Engineer: The surface this binder covers is a patch of loops, helices and a little strand on S-adenosylmethionine tRNA ribosyltransferase, with several arginines among its nonpolar residues.

The target sequence, possibly a single domain, is: MTETDRQLARRLERVIVDLLERRAATASICPSDAAREAYEGDGEGWRDLMEPARRAAWRLVAAGEVEVTQAGRPVTEDEVHGPVRIRRARR

The starting minibinder, 65 residues long, is: MSRHLENAFEAMLYDYPEAEELIEALARALEPGFEEAAELGDEEAEDRLVDEFQRRLFRYLRENA

Predicted structure:
């Protein structure tokens, strides 16, 4: 992983946490929420941040900060396919 | 289209670009609820609507697999 990739990863992790903090404790966001929030340009470039945002979410899962869900159920990275939501980890 | 609906739509389209017509139809069906929730500032309603959007998409894919 390059230095630029590490900087992007940290920024996306921070964005995810900040977005969740601005919402109710039970709220969820989509990876696209984080991608759009982190993107600093015009147009469709935020789409390039979708995979980094998903990876950032999984790093936050590993750190115990968030859960990744599908249809309201927590899922694991190994078996997930399709759109996910991100929410604060339960205690 | 509310921002939350747009973001959910784009996330689904990213994962299932071949299902664009289905995703569009689901978004259209849910749009009035998203618009009302956004007008009222009801973020919990918007969350429930995104979960419903995903639930309908996963149900369709499961039933037609």
């Amino acid at each position: 992983m390059t230095e630029t990739d590490r900087q992007l990863a940290r920024r996306l992790e921070r964005v995810i946490v900040d977005l969740l903090e601005r919402r109710a404790a039970t709220a969820s966001i989509c990876p696209s929420d984080a991608a759009r929030e982190a993107y600093e340009g015009d147009g469709e470039g935020w789409r390039d941040l979708m995979e980094p945002a998903r990876r950032a979410a999984w790093r936050l899962v590993a750190a115990g900060e968030v859960e990744v869900t599908q249809a309201g159920r927590p899922v694991t990275e190994d078996e997930v396919h399709g759109p996910v939501r991100i929410r604060r980890a339960r205690r | 289209m509310s921002r939350h609906l747009e973001n959910a739509f784009e996330a689904m389209l990213y994962d299932y670009p071949e299902a664009e017509e289905l995703i569009e139809a689901l978004a259209r069906a849910l749009e009035p609820g998203f618009e009302e929730a956004a007008e009222l500032g009801d973020e919990e309603a918007e969350d429930r609507l995104v979960d419903e959007f995903q639930r309908r998409l996963f149900r369709y894919l499961r039933e037609n697999a």

How do they meet?

Analyst: Mainly through the binder's first and third helices. The first runs past target Ser32, Arg36 and Met50, the third lies against Ala71 and Arg85, and both reach Pro83. All structures and changes in binding here are predictions, not measurements.

Engineer: Each step starts from the best design so far. What does E44A do?

Analyst: The predicted effect is neutral. Binder Glu44, in the third helix, only grazes target Ala24, and alanine makes no lasting contact, so there seems little to lose. The starting design stays.

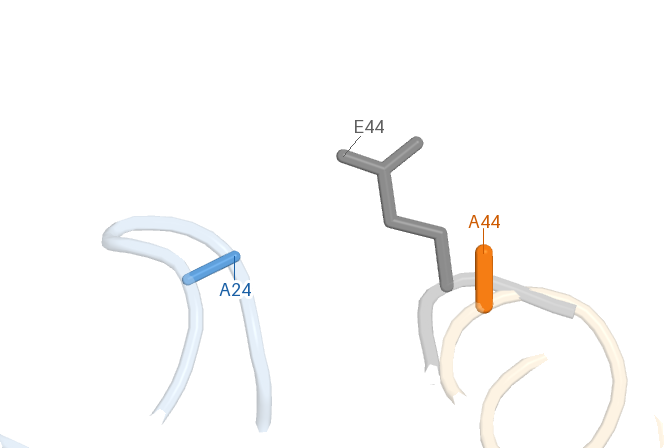
E44A near target Ala24, with the old side chain gray, the new one orange and target residues blue. Here and below, any dashes link polar atoms that lie close in one sampled model; the text follows the consensus of the predictions, so the two can differ.

Engineer: And E6P, in the first helix?

Analyst: That gives a poorer predicted binder. Glu6 hardly reaches target Arg36, yet the variant cannot be placed reliably. Proline lacks a backbone amide hydrogen and may disturb the helix.

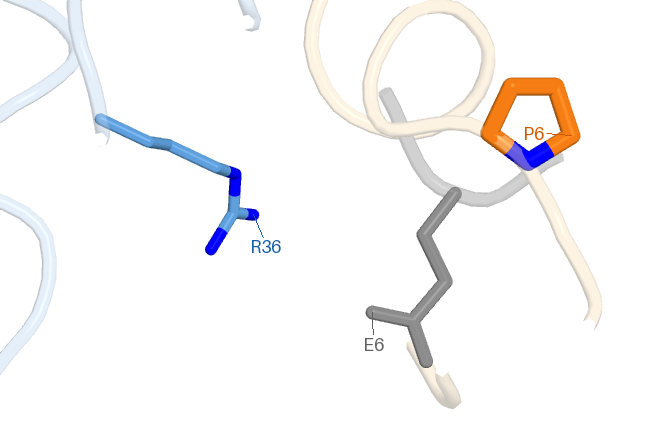
E6P beside target Arg36.

Engineer: What about F58I, in the third helix?

Analyst: The predicted effect is negative. Phe58 rests against target Gln70 and Pro83. With isoleucine the binding arrangement is uncertain, but a branched side chain may be a poor substitute for a flat ring against proline.

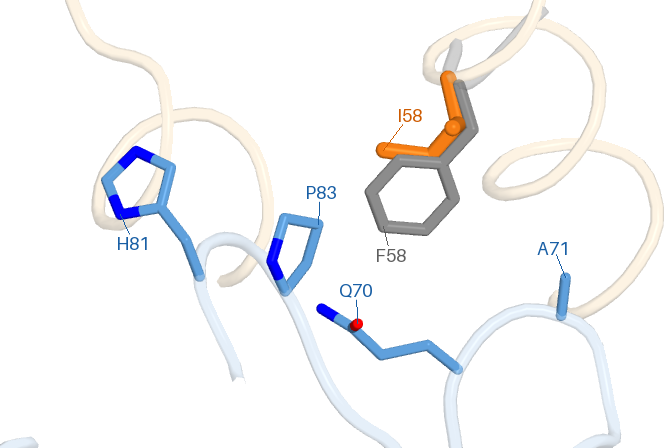
F58I laid onto the earlier design's pose, with target Gln70, Ala71, His81 and Pro83.

Engineer: How does D47E fare on the same helix?

Analyst: It is a poorer predicted binder. Asp47 forms salt bridges with target Arg23 and Arg85, touches Ala27 and hydrogen-bonds to the Ser28 backbone. The variant has no dependable placement. Since glutamate keeps the charge, its extra length is the likely problem.

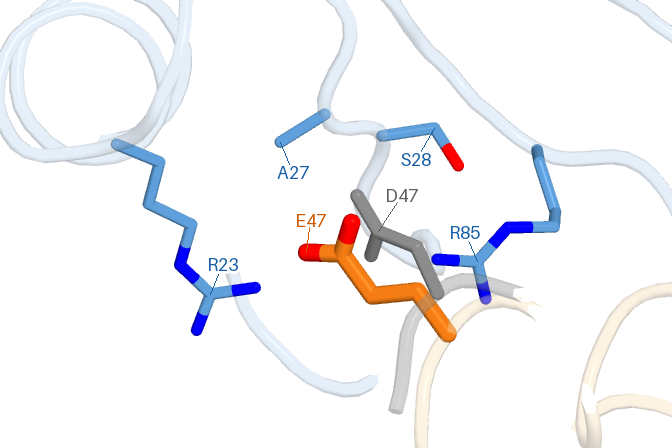
D47E with target Arg23, Ala27, Ser28 and Arg85.

Engineer: Back in the first helix, what does D15F do?

Analyst: Predicted binding is about unchanged. Asp15 pairs with target Arg54 and lies against Gly82 and Pro83; phenylalanine touches all three without the salt bridge. Binder Arg55 also gains target Ala71, while binder Met12 loses Pro83. The exchanges may cancel, and the mutation is not kept.

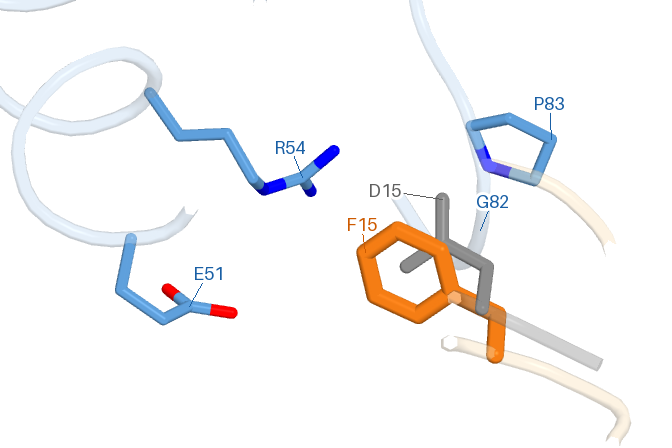
D15F with target Glu51, Arg54, Gly82 and Pro83.

Engineer: And next door, Y14S?

Analyst: Its predicted effect is negative. Tyr14 leans on target Met50, a nonpolar contact that serine is probably too small to replace, though the variant's position on the target is uncertain.

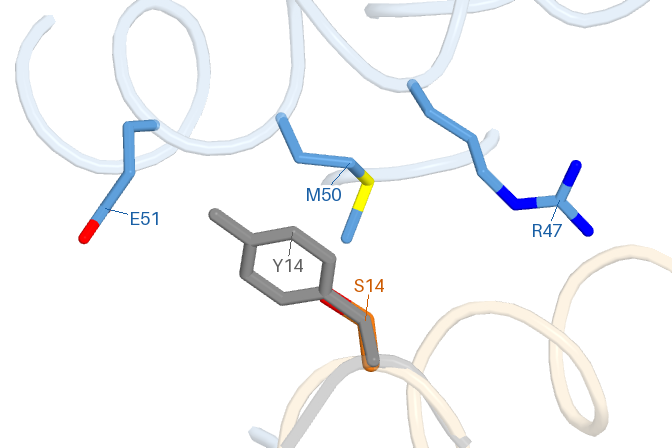
Y14S laid onto the earlier design's pose, with target Arg47, Met50 and Glu51.

Engineer: What comes of A11S?

Analyst: No real change is predicted, so alanine stays. Ala11, in the first helix, skims target Cys30, Ser32, Met50 and Pro83. Serine adds hydrogen bonds to the Ser32 backbone and side chain, perhaps offset by binder His4 and Asp47 losing their links to target Arg23.

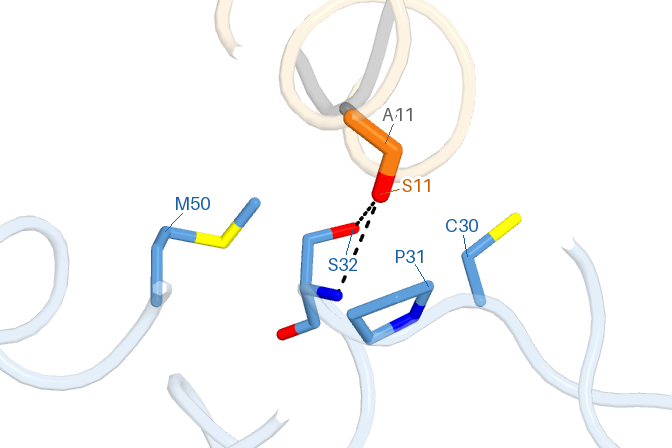
A11S with target Cys30, Pro31, Ser32 and Met50.

Engineer: How about D15Y?

Analyst: The predicted effect is neutral, and aspartate stays. The variant has no trustworthy placement, so what replaces the salt bridge to target Arg54 is unclear.

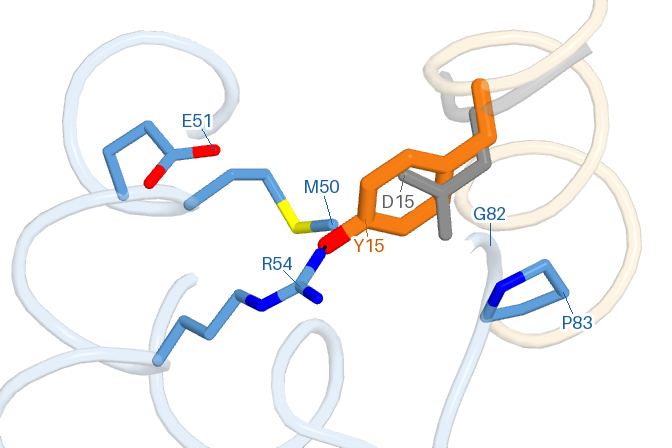
D15Y with target Met50, Glu51, Arg54, Gly82 and Pro83.

Engineer: What does N7S do in the first helix?

Analyst: It makes a far better predicted binder, now the best design so far. Asn7 hydrogen-bonds to target Asp33 and Arg36, and through its backbone to Ser32. Serine keeps the Ser32 and Asp33 bonds, settles against Cys30 and releases Arg36.

Binder Glu10 then switches its salt bridge from target Arg47 to Arg36, while binder Asp51 and Gln54 close onto target Ala71. The smaller side chain may let the binder seat more snugly, although its Asp47 loses target Arg23.

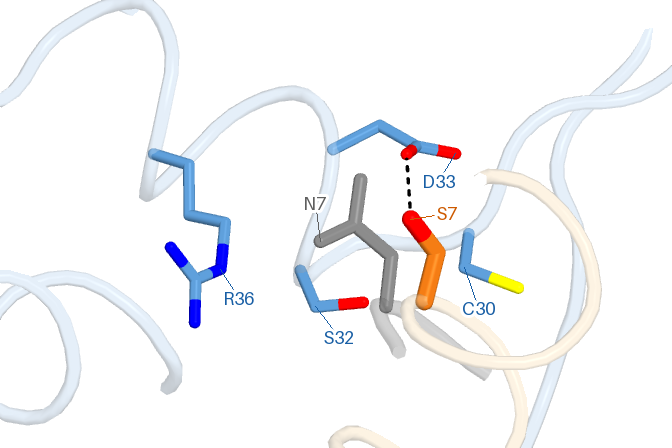
N7S with target Cys30, Ser32, Asp33 and Arg36.

Engineer: With Ser7 carried forward, what about A11Y?

Analyst: The predicted effect is strongly negative. Where alanine makes only glancing contact, tyrosine presses on target Cys30, Pro31, Ser32, Met50 and Pro83 and bonds to the Val84 backbone. Binder Ser7 gains a bond to Ser32 but loses Cys30, and binder Tyr14 and Asp51 lose target Glu51 and Ala71, respectively. The ring may wedge the surfaces apart despite its own contacts.

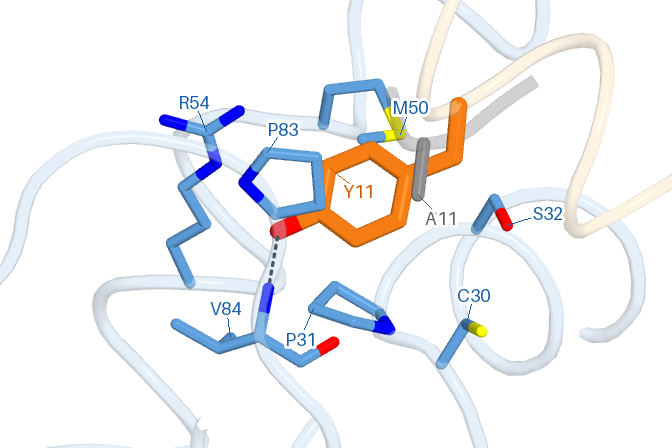
A11Y with target Cys30, Pro31, Ser32, Met50, Pro83 and Val84.

Engineer: And D15A?

Analyst: Predicted binding stays level, and the mutation is dropped. Alanine retains target Gly82 and Pro83 but gives up the bridge to Arg54, which binder Tyr14 now touches. Several contacts that came with Ser7 disappear, including the bridge from binder Glu10 to target Arg36.

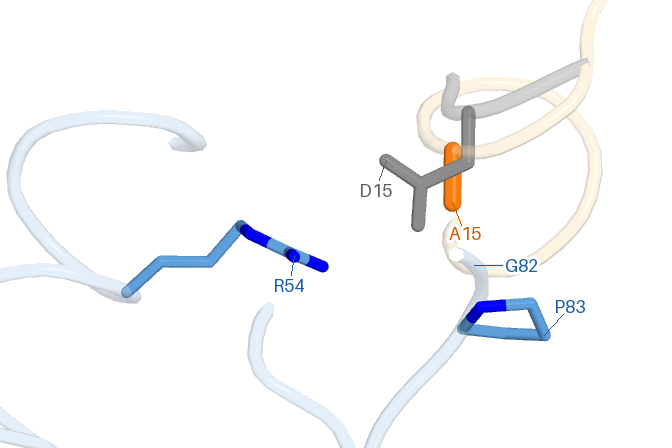
D15A with target Arg54, Gly82 and Pro83.

Engineer: What happens with H4W, early in the first helix?

Analyst: The result is a poorer predicted binder. His4 only brushes target Arg23 in this design. Tryptophan lies against it, but binder Ser7 loses target Cys30, which may outweigh the gain.

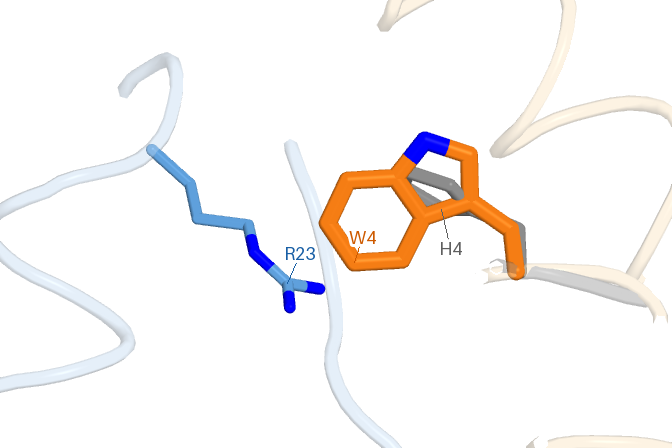
H4W beside target Arg23.

Engineer: What does the step to F58S show?

Analyst: A large negative predicted effect. The ring's contacts with target Gln70 and Pro83 vanish, and the binder shifts. Its Arg3 and His4 find new contacts, but Ser7 loses its bonds to target Ser32 and Asp33, and Glu10 its bridge to Arg36. Phe58 thus seems to help position the whole binder.

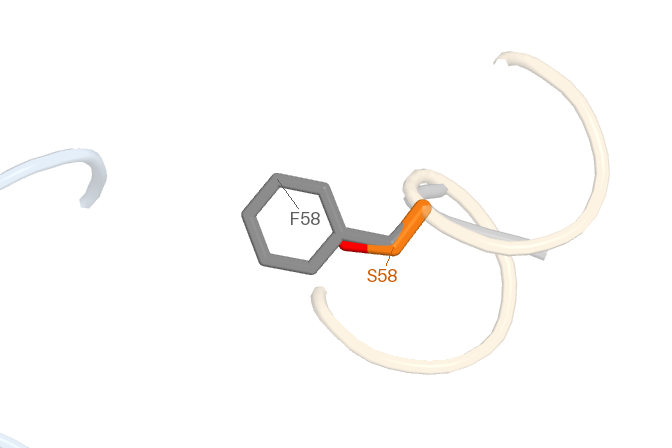
F58S, with the old binder laid onto the new pose.

Engineer: How does D15S fare?

Analyst: The predicted effect is positive, making this the best design so far. Serine keeps target Gly82 and Pro83 without the Arg54 salt bridge. Binder Tyr14 comes to rest on Arg54, while binder Asp47 leaves target Ala27. Alanine allows the same Tyr14 contact with no gain, so that alone does not explain serine's advantage.

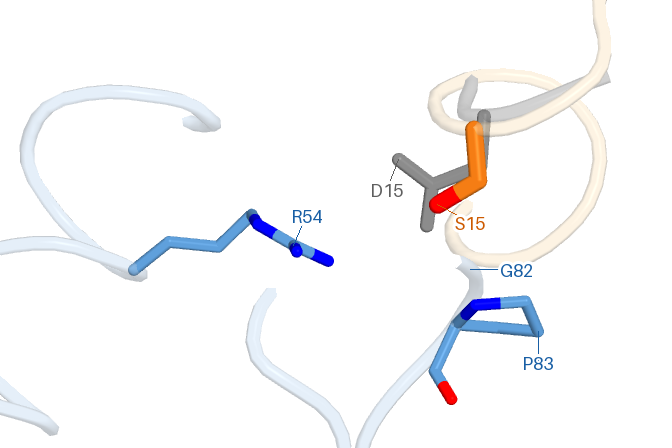
D15S with target Arg54, Gly82 and Pro83.

Engineer: With Ser7 and Ser15 in place, what about F58L?

Analyst: It is a far poorer predicted binder. Leucine fails to hold target Gln70 and Pro83, and binder Gln54 and Leu57 lose their packing against target Ala71 and Pro83, respectively. Hydrophobicity alone appears insufficient here without the ring's reach and shape.

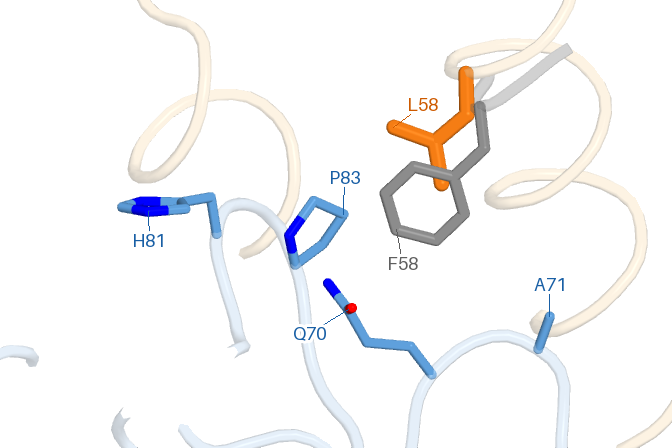
F58L with target Gln70, Ala71, His81 and Pro83.

Engineer: And D51E, in the third helix?

Analyst: Its predicted effect is strongly negative. Asp51 touches target Ala71 and pairs with Arg85, whereas glutamate meets only Gly72. Binder Asp47 rearranges its contacts, and binder Tyr14 and Ser15 lose target Arg54 and Pro83, respectively. The longer side chain probably fits poorly beside this loop.

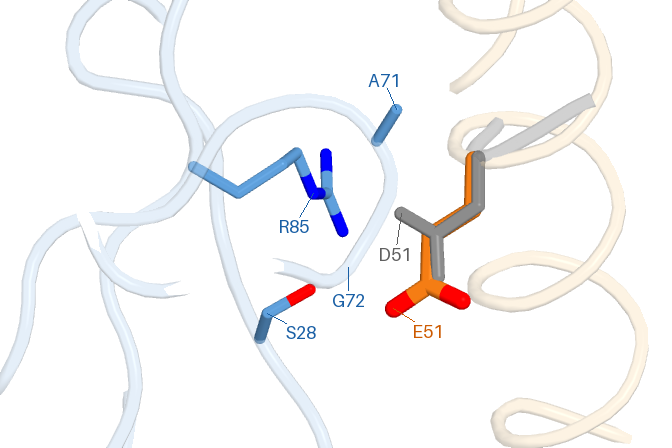
D51E with target Ser28, Ala71, Gly72 and Arg85.

Engineer: What does A11D do?

Analyst: It gives a far better predicted binder and becomes the best design so far. Aspartate turns alanine's faint contacts with target Cys30, Pro31 and Ser32 into close packing, and hydrogen-bonds to the Ser32 backbone and side chain. In exchange, binder Ser15 loses target Pro83, and binder Asp47 and Asp51 each lose a link to target Arg85.

Serine here bonds similarly without benefit, though in an earlier design. The charge may matter: Ser32 lies near the start of a helix, where exposed backbone amides suit a carboxylate.

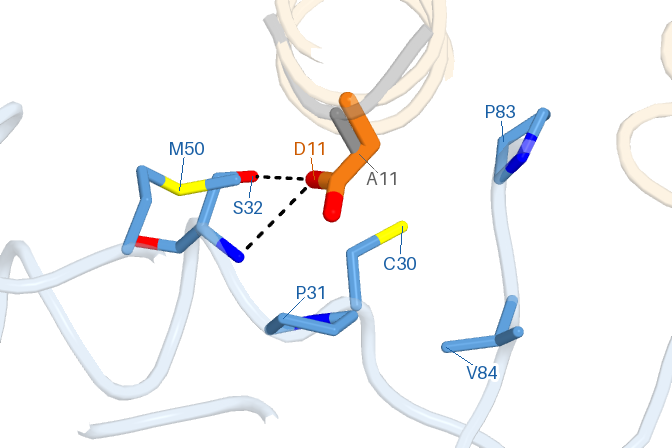
A11D with target Cys30, Pro31, Ser32, Met50, Pro83 and Val84.

Engineer: Keeping Asp11 too, what comes of S7Y?

Analyst: The predicted effect is sharply negative. Tyrosine keeps the backbone bond to target Ser32 but trades serine's Cys30 contact and Asp33 hydrogen bond for packing against Asp33 and Arg36. Binder Glu10 loses its bridge to Arg36, possibly crowded out.

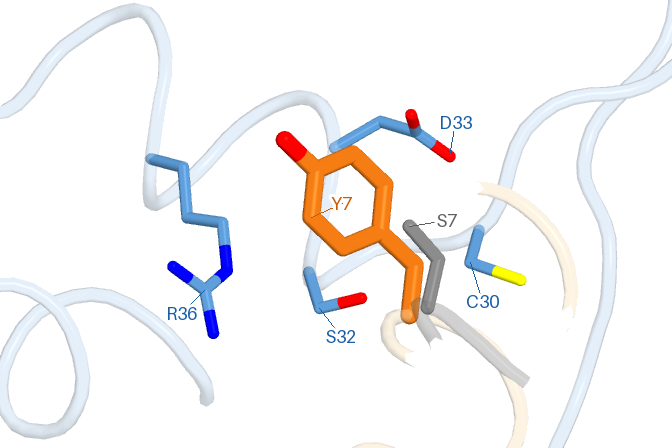
S7Y with target Cys30, Ser32, Asp33 and Arg36.

Engineer: And S7H?

Analyst: That is a poorer predicted binder. Histidine bonds to target Ser32, Asp33 and Arg36, much like asparagine, and lacks serine's Cys30 contact. Binder Glu10 again loses Arg36, and binder Asp11 loses target Pro31, suggesting that larger residues here interfere with their neighbours.

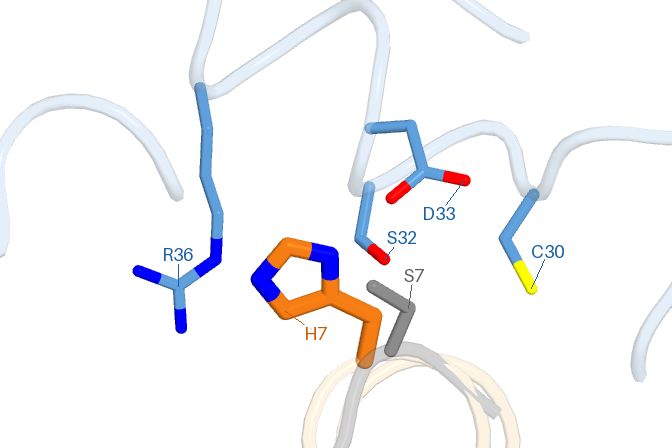
S7H with target Cys30, Ser32, Asp33 and Arg36.

Engineer: Which design comes out best overall?

Analyst: N7S+A11D+D15S, a far better predicted binder than the start, with a confidently modelled interface.

Its sequence is: MSRHLESAFEDMLYSYPEAEELIEALARALEPGFEEAAELGDEEAEDRLVDEFQRRLFRYLRENA

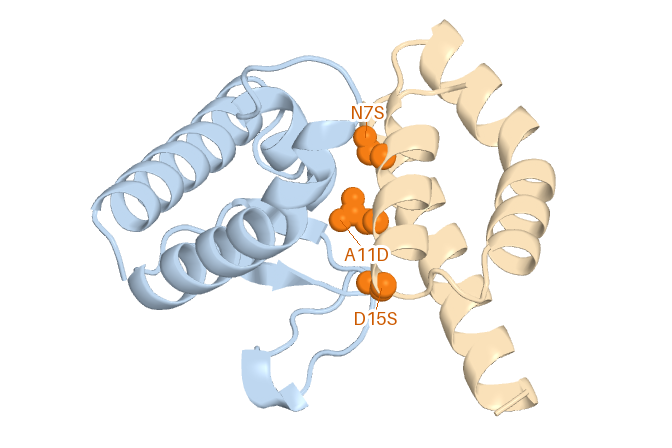
The final complex, with the target pale blue, the binder pale orange and the N7S+A11D+D15S side chains as orange spheres.

Engineer: So what does this target want from a binder?

Analyst: On the binder's first helix, the predictions favor compact polar residues: Ser7 and Asp11 against the target stretch from Cys30 to Asp33, leaving Arg36 available to binder Glu10. They also favor serine at position 15, where a salt bridge appears dispensable. Aromatic rings are preferred at binder Tyr14, against target Met50 and Arg54, and at Phe58, against target Gln70 and Pro83. On the third helix, short aspartates suit position 47, by target Ser28 and Arg85, and position 51, by Ala71 and Gly72.

The predictions argue against bulky residues at binder positions 7 and 11, tryptophan at 4, proline at 6, glutamate at 47 or 51, and losing the ring at 14 or 58.